Reading a nanobody interface against a FlgN family protein

The target is a FlgN family protein from Caldicellulosiruptor: MYEKLINLLEKKEELVDKFLELTNLQQEYILNDNFDELSEIVDKKAKLIERINILDDEFIKEFEGIKKAKNIKSFDEITDIDKETGILLKSLTSSIMEKLKVIKDIDEKNNILIRAKFDEVKRTIKTLRYKKEAIKDYTSYKQMDYHSGFDRKE

The binder starts as this nanobody, numbered sequentially along its chain: DVQLVESGGGLVQPGGSLRLSCAASGFTFSIYKLGWFRQAPGKEREFIGSIQRSSGSTFYAVSEKGRFTISRDNSKNTLYLQMNSLRPEDTAVYYCAADNNFSPSSSPDYWGQGTLVTVSS

Modelled complex:
Amino acid sequence: MYEKLINLLEKKEELVDKFLELTNLQQEYILNDNFDELSEIVDKKAKLIERINILDDEFIKEFEGIKKAKNIKSFDEITDIDKETGILLKSLTSSIMEKLKVIKDIDEKNNILIRAKFDEVKRTIKTLRYKKEAIKDYTSYKQMDYHSGFDRKE
Amino acid sequence: DVQLVESGGGLVQPGGSLRLSCAASGFTFSIYKLGWFRQAPGKEREFIGSIQRSSGSTFYAVSEKGRFTISRDNSKNTLYLQMNSLRPEDTAVYYCAADNNFSPSSSPDYWGQGTLVTVSS
């Protein structure tokens, strides 16, 4: 009965570990301007969330079945669980929650970093647009009076 | 209190195999996630892989693709590392570790003293 709950939490922990690994890798790619590969990480993280949601739904279904069979309302009311199983459930829940907090903290940092990188790119594109317009205007002027000569690009 | 003791290290030729053991005492072995690390001379400690508490599911660092196998025997309070196709680059001190919430970004709470593996002809 409780063995299925343990197995679901162990599977969830494994997926959360993979999610954390991808979250750290995402930060590395942002710092190294590896933006093409960020899309793949986001897709992988989304697939992990789908898998985690399935495990959470299965956990809730299993736990609700236990509560009905034992006529209890909360996890704290369980009195027929052996000590080792109870410690395992608490240990797994604590481990998952700690990892999710770390993921949240890193994701917040990653959001700040990616916004800064996008702002940098926007400024660069704006600068290139001004340089292109200046070259175009100069080239049009030279065609009226002289054979074309380009200004040097920066 | 909590003790982790590695054994099975030694000198082995390239291409050889070695099985390391980690005997645990002083805690409820079955509730801890367990893992192996190694530290080559002059290098930082490197994560090899970990094993789940109950299911026996394993997670390996990508660099160890298929050469190493982690297992545990909760009835003997023992963790194992089977190493195959050993290379000179595998020369290191190997450590077992235990933690309630093993993660790639956190350091385990408990460590063994290490066992030296030397891969040389």
């Amino acid at each position: 009965m409780y063995e299925k709950l343990i197995n679901l939490l162990e599977k969830k922990e494994e997926l959360v570990d993979k999610f954390l690994e991808l979250t750290n890798l995402q930060q590395e790619y942002i710092l190294n301007d590896n933006f093409d590969e960020l899309s793949e990480i986001v897709d992988k993280k989304a697939k992990l969330i789908e898998r985690i949601n399935i495990l959470d739904d299965e956990f809730i279904k299993e736990f609700e079945g236990i509560k009905k069979a034992k006529n209890i309302k909360s996890f704290d009311e369980i009195t027929d669980i052996d000590k080792e199983t109870g410690i395992l459930l608490k240990s797994l829940t604590s481990s998952i929650m700690e990892k999710l907090k770390v993921i949240k903290d890193i994701d917040e940092k990653n959001n700040i970093l990616i916004r800064a990188k996008f702002d940098e790119v926007k400024r660069t594109i704006k600068t290139l647009r001004y340089k292109k317009e200046a070259i175009k205007d100069y080239t049009s002027y030279k065609q009226m009076d002289y054979h074309s000569g380009f200004d040097r690009k920066e | 209190d909590v003790q982790l003791v590695e054994s099975g290290g030694g000198l082995v030729q390239p291409g050889g195999s070695l099985r390391l053991s980690c005997a645990a005492s002083g805690f409820t072995f079955s509730i801890y996630k367990l893992g192996w690390f190694r530290q080559a001379p002059g290098k930082e400690r490197e994560f090899i892989g970990s094993i789940q508490r109950s299911s026996g599911s394993t997670f390996y660092a990508v660099s160890e693709k298929g050469r190493f196998t982690i297992s545990r025997d909760n009835s003997k309070n023992t963790l194992y590392l089977q190493m195959n196709s050993l290379r000179p680059e595998d020369t290191a001190v190997y450590y077992c570790a235990a933690d309630n919430n093993f993660s790639p970004s956190s350091s385990p709470d408990y460590w063994g003293q290490g066992t030296l593996v030397t891969v040389s002809s």

All structures and effects on binding described here come from computed predictions, not laboratory measurements.

Q: Would p.Arg53Ile strengthen how the binder grips the target?

A: No, the predicted grip weakens. In the binder's CDR2 loop, Arg53 forms a salt bridge with target Glu13 and rests against target Leu88 and Leu92. With isoleucine, the binder cannot be placed reliably. A short, uncharged side chain probably cannot serve both the acid and the leucines.

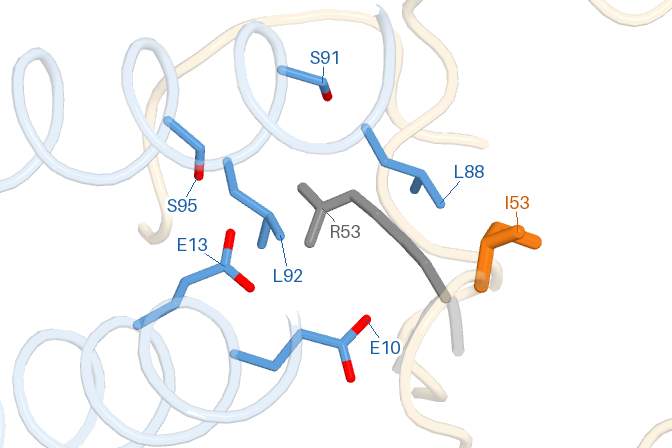
The p.Arg53Ile replacement is overlaid on the parent pose, with the old side chain gray, the new one orange, and target residues including Glu13, Leu88 and Leu92 blue. The close-ups each come from a single predicted structure, whose polar contacts are dashed; the text follows the consensus of the predictions, so the two can differ.

Q: Is p.Ser54Asn worth making?

A: Probably not; binding is predicted to fall. Binder Ser54, also in CDR2, hydrogen-bonds to target Glu10 through its backbone. Asparagine could in principle do the same, and without a dependable pose the loss goes unexplained.

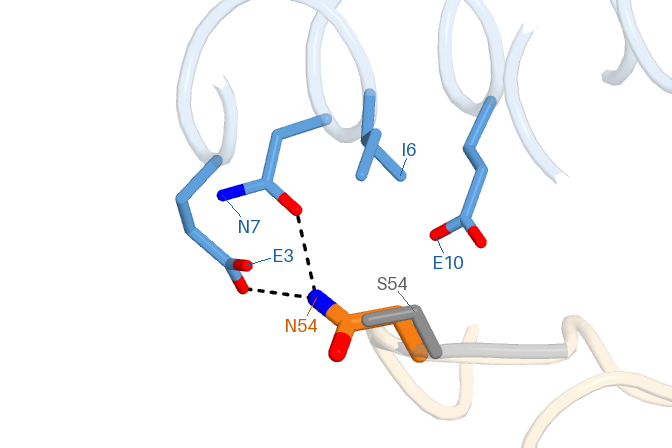
The p.Ser54Asn replacement is shown with target Glu3, Ile6, Asn7 and Glu10.

Q: How does p.Arg53Trp compare with the parent sequence, the best design so far?

A: It probably underperforms. Tryptophan offers a broad nonpolar face but cannot reproduce arginine's salt bridge to target Glu13, and no convincing pose emerges. Removing that charge with nothing to compensate may be the problem.

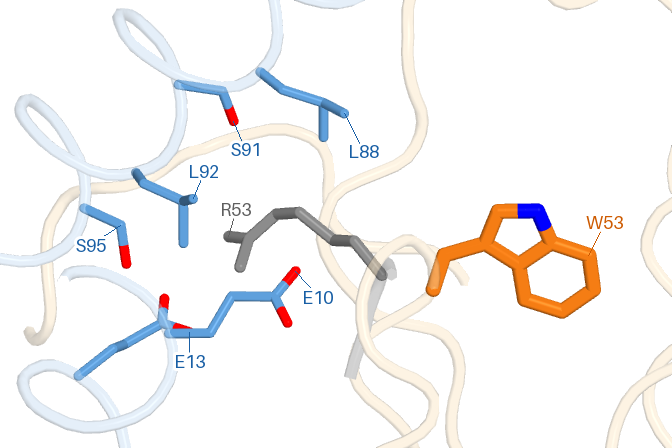
The p.Arg53Trp replacement is overlaid on the parent pose near target Glu13, Leu88 and Leu92.

Q: Is this binder improved by p.Gln52Arg?

A: It appears not; predicted binding worsens. Gln52 in the binder's CDR2 hydrogen-bonds to target Glu13 and the backbone of Glu10, while lying against Glu10 and Glu14. Arginine looks suited to these acids, yet the binder's placement becomes uncertain, suggesting that fit matters as well as charge.

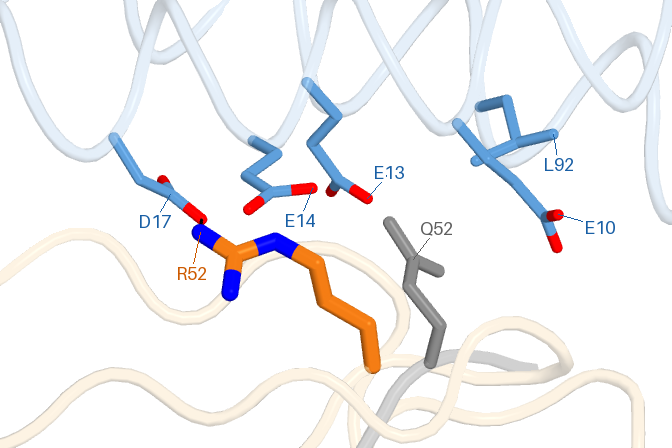
The p.Gln52Arg replacement appears beside target Glu10, Glu13, Glu14 and Asp17.

Q: Would p.Ser54Arg tighten the binder's hold?

A: Yes, predicted binding strengthens greatly. Binder Arg54 keeps the backbone hydrogen bond to target Glu10, adds a salt bridge to target Glu3 and leans on target Leu88. Its reach and charge probably supply what serine and asparagine lack. Elsewhere, binder Gln52 trades packing for a hydrogen bond at target Glu14, and binder Phe59 meets target Glu21. This design becomes the parent sequence.

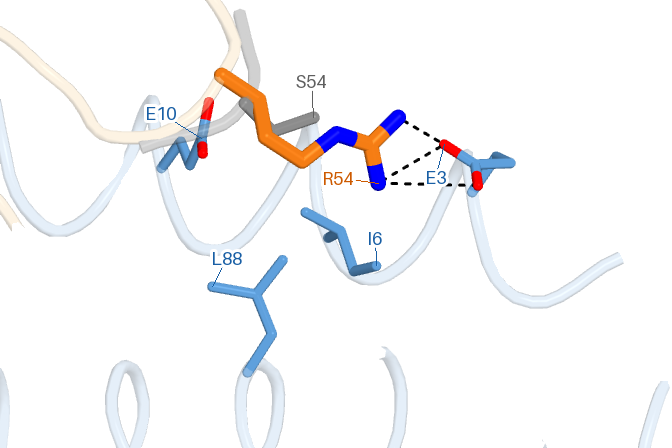
The p.Ser54Arg replacement is shown with target Glu3, Ile6, Glu10 and Leu88.

Q: Consider p.Thr28Glu for the binder. Is it worth it?

A: Probably not; binding is expected to drop. In the parent sequence, Thr28 of CDR1 sits against target Glu84, whereas glutamate finds no lasting contact. Repulsion between the acids is a plausible cause.

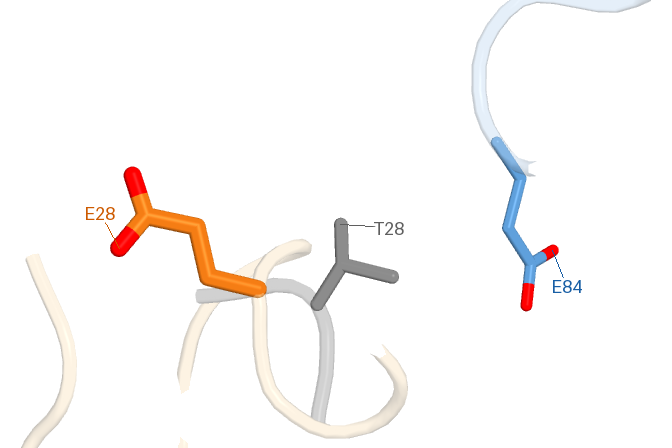
The p.Thr28Glu replacement appears beside target Glu84.

Q: How does p.Ser103Lys measure up against the parent sequence?

A: It probably matches it, and is not carried forward. Ser103 in the binder's CDR3 only grazes target Val102. Lysine extends toward target Glu98 and Lys99 as well, but all its contacts remain faint. These oppositely charged neighbours may offer it little net attraction.

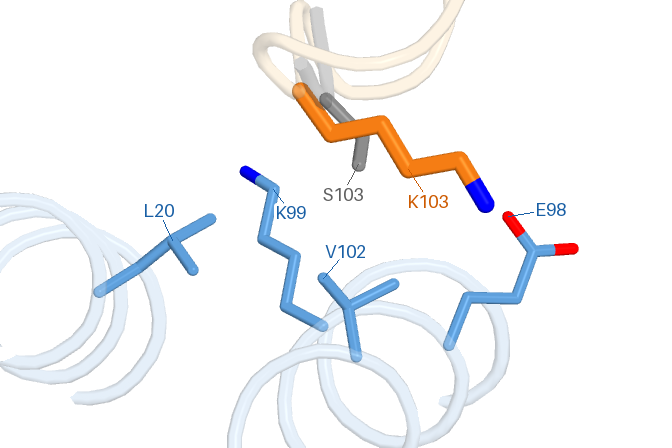
The p.Ser103Lys replacement is shown with target Glu98, Lys99 and Val102.

Q: Does p.Ser103Leu improve the binder?

A: It appears so; predicted binding rises. Leucine settles against target Glu98, Lys99 and Val102, probably exploiting both the valine and the nonpolar stems of the charged residues. Binder Ser57 also gains contact with target Glu14, although binder Asn100 loses a hydrogen bond to target Ser91 and binder Asn101 leaves target Lys99. Leu103 joins Arg54 in the parent sequence.

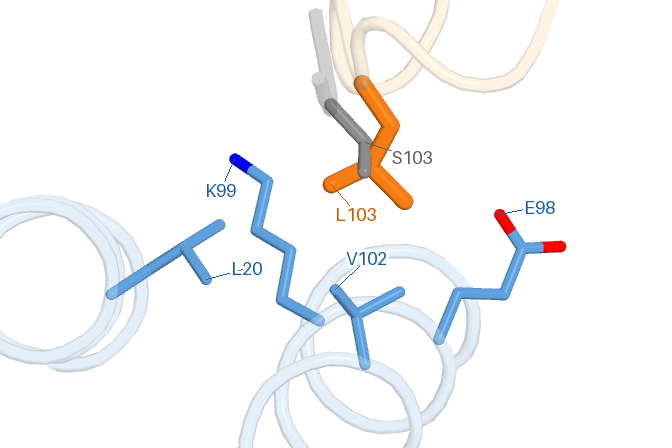
The p.Ser103Leu replacement is shown with target Glu98, Lys99 and Val102.

Q: Would p.Gln52Arg strengthen the grip of this parent sequence?

A: No, the modelled grip weakens sharply. Binder Arg52 touches target Glu14 and forms a salt bridge with Asp17, but gives up glutamine's hydrogen bonds to target Glu10, Glu13 and Glu14. Its neighbours adjust: Arg53 leaves target Leu88 and bonds to Ser91, while Arg54 swaps its backbone bond to target Glu10 for a salt bridge. The new charge pairs apparently do not repay the disruption.

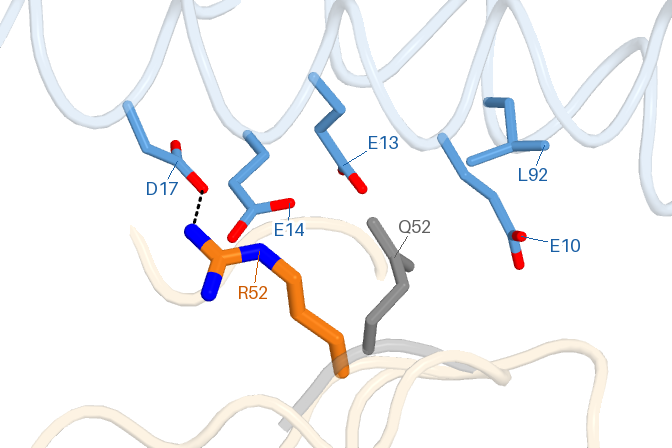
The p.Gln52Arg replacement appears beside target Glu10, Glu13, Glu14 and Asp17.

Q: Is p.Asn100Ser a worthwhile replacement?

A: Probably not; a large fall in binding is predicted. Asn100 in the binder's CDR3 lies against target Ser91 and hydrogen-bonds to its backbone. Serine hardly reaches that residue and is probably too short for the job. Binder Ile31, Lys33 and Leu103 also lose packing against target Leu88, Glu13 and Val102, respectively.

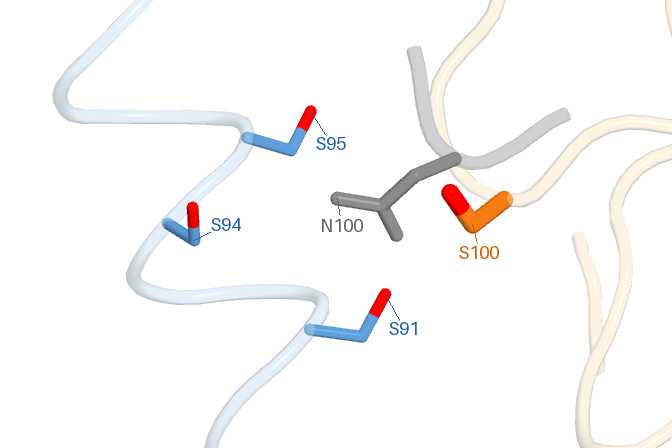
The p.Asn100Ser replacement is shown with target Ser91, Ser94 and Ser95.

Q: How does a design with both p.Ile31Ser and p.Gln52Arg compare with the parent sequence?

A: It probably underperforms by a wide margin, and yields no trustworthy pose. The pair removes the CDR1 isoleucine that contacts target Glu84 and Leu88, along with the hydrogen-bonding CDR2 glutamine. Since p.Gln52Arg alone already fares much worse, the serine's share is unclear.

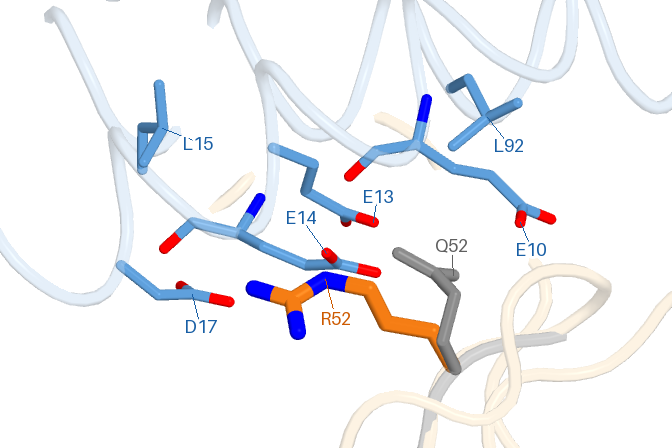
The p.Gln52Arg replacement is overlaid on the parent pose near target Glu10, Glu13, Glu14 and Asp17.

Q: Is this binder improved by p.Ile31Leu?

A: It appears not; predicted binding stays about level. Leucine keeps contact with target Glu84 and Leu88 and adds Ile87, while binder Ser30 loses its hydrogen bond to target Glu84. Either nonpolar side chain seems to suit this patch, and the parent sequence keeps Ile31.

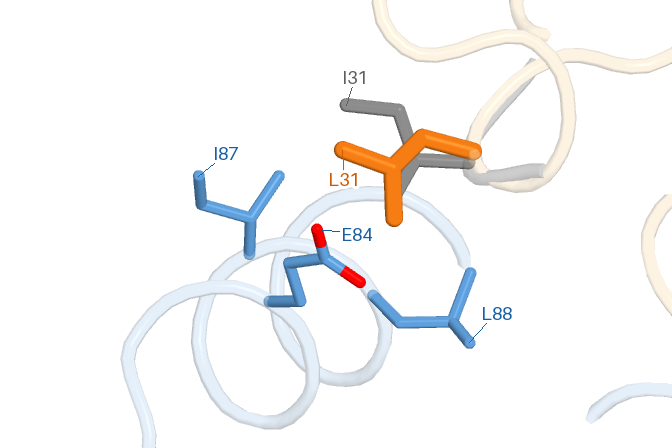
The p.Ile31Leu replacement appears beside target Glu84, Ile87 and Leu88.

Q: Would p.Ser55Thr give the binder a firmer grip?

A: No, the predicted grip is far weaker. Ser55 in the binder's CDR2 hydrogen-bonds to target Glu10 and Glu14, with its backbone also engaging Glu10. Threonine retains a hydroxyl yet merely brushes Glu14, so its extra methyl may unsettle the loop. Binder Arg54 gains bonds to target Asn7 and Glu10, but binder Ile31 and Arg53 come away from target Leu88, and binder Gln52 loses its bond to target Glu14.

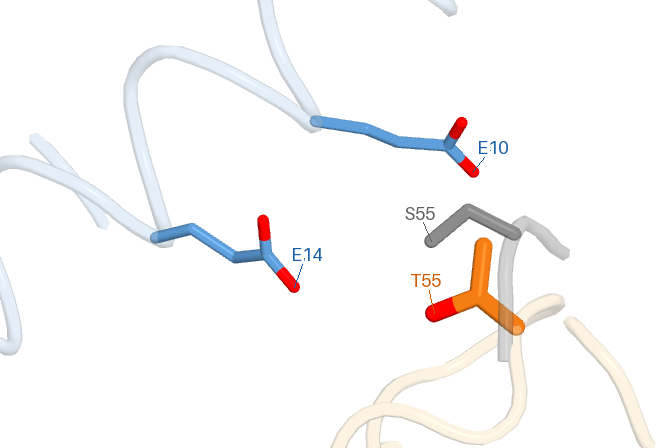
The p.Ser55Thr replacement is shown with target Glu10 and Glu14.

Q: What about p.Arg53Lys? Is it worth making?

A: Probably not; binding is predicted to fall steeply, and no reliable placement is found. Lysine preserves the positive charge, so charge alone seems insufficient. Arginine's longer reach and flat, hydrogen-bonding tip may be what suits target Glu13 and the nearby leucines.

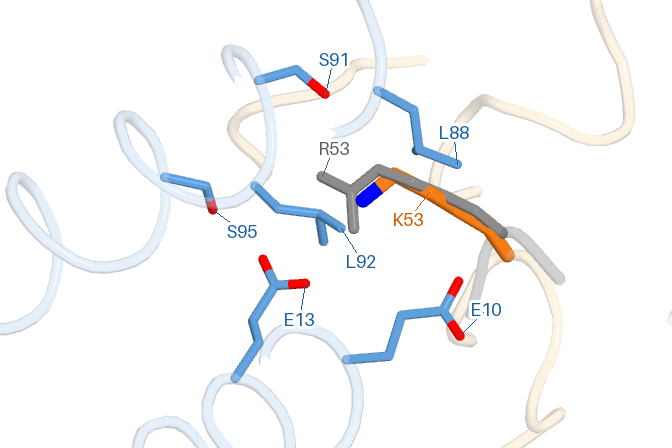
The p.Arg53Lys replacement appears beside target Glu13, Leu88 and Leu92.

Q: How do p.Gln52Arg and p.Arg53Trp together compare with the parent sequence?

A: The pair probably outperforms it. The pose shifts, and binder Arg52 exchanges glutamine's hydrogen bonds for a salt bridge to target Glu13, packing against Glu13 and Leu92, and a hydrogen bond to Ser91. It thus seems to inherit the role of Arg53, while Trp53 has no persistent target contact. Binder Lys33 gains a hydrogen bond to target Ser95 and binder Arg54 a salt bridge to target Glu10, though binder Ser30 and Ile31 lose their respective contacts with target Glu84 and Leu88.

Each replacement fares worse when tried alone, so the gain belongs to the combination. Perhaps Arg52 can take up this site only once Arg53 vacates it. Both are carried forward.

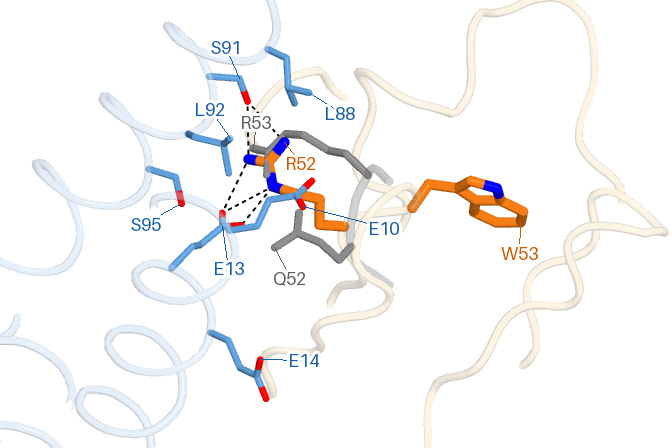
The p.Gln52Arg and p.Arg53Trp replacements are shown with target Glu10, Glu13, Leu88, Ser91 and Leu92.

The best design overall carries p.Gln52Arg, p.Arg53Trp, p.Ser54Arg and p.Ser103Leu. Its interface is modelled with confidence, and it is predicted to bind far better than the starting nanobody.

Its sequence is: DVQLVESGGGLVQPGGSLRLSCAASGFTFSIYKLGWFRQAPGKEREFIGSIRWRSGSTFYAVSEKGRFTISRDNSKNTLYLQMNSLRPEDTAVYYCAADNNFLPSSSPDYWGQGTLVTVSS

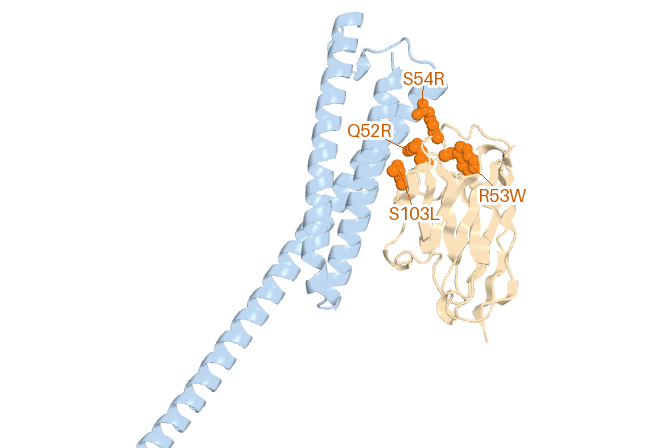
The whole final complex is shown with the target pale blue, the binder pale orange, and side chains that differ from the start as orange spheres.

Against this target's acidic helical surface, the predictions favor a binder with well-placed arginines in CDR2. One should engage target Glu13 and Leu92, either from position 53 or, better, from position 52 with tryptophan beside it. Another at position 54 reaches target Glu3 and Glu10.

Around them, the predictions favor a small serine at binder position 55 beside target Glu10, and asparagine at 100 beside target Ser91. Nonpolar side chains suit the flanks: isoleucine or leucine at binder position 31 near target Glu84 and Ile87, and leucine at 103 against target Glu98. In the final model, binder Phe59 also covers target Asp17, Leu20 and Glu21, and binder Lys33 and Lys65 pair with target Glu13 and Glu28, although no replacement tests these positions.

The predictions argue against glutamate at binder position 28, asparagine at 54, arginines at both 52 and 53, and removing Arg53 without another arginine to take over. Even conservative replacements deserve caution, since lysine at 53, threonine at 55 and serine at 100 each carry a large predicted cost.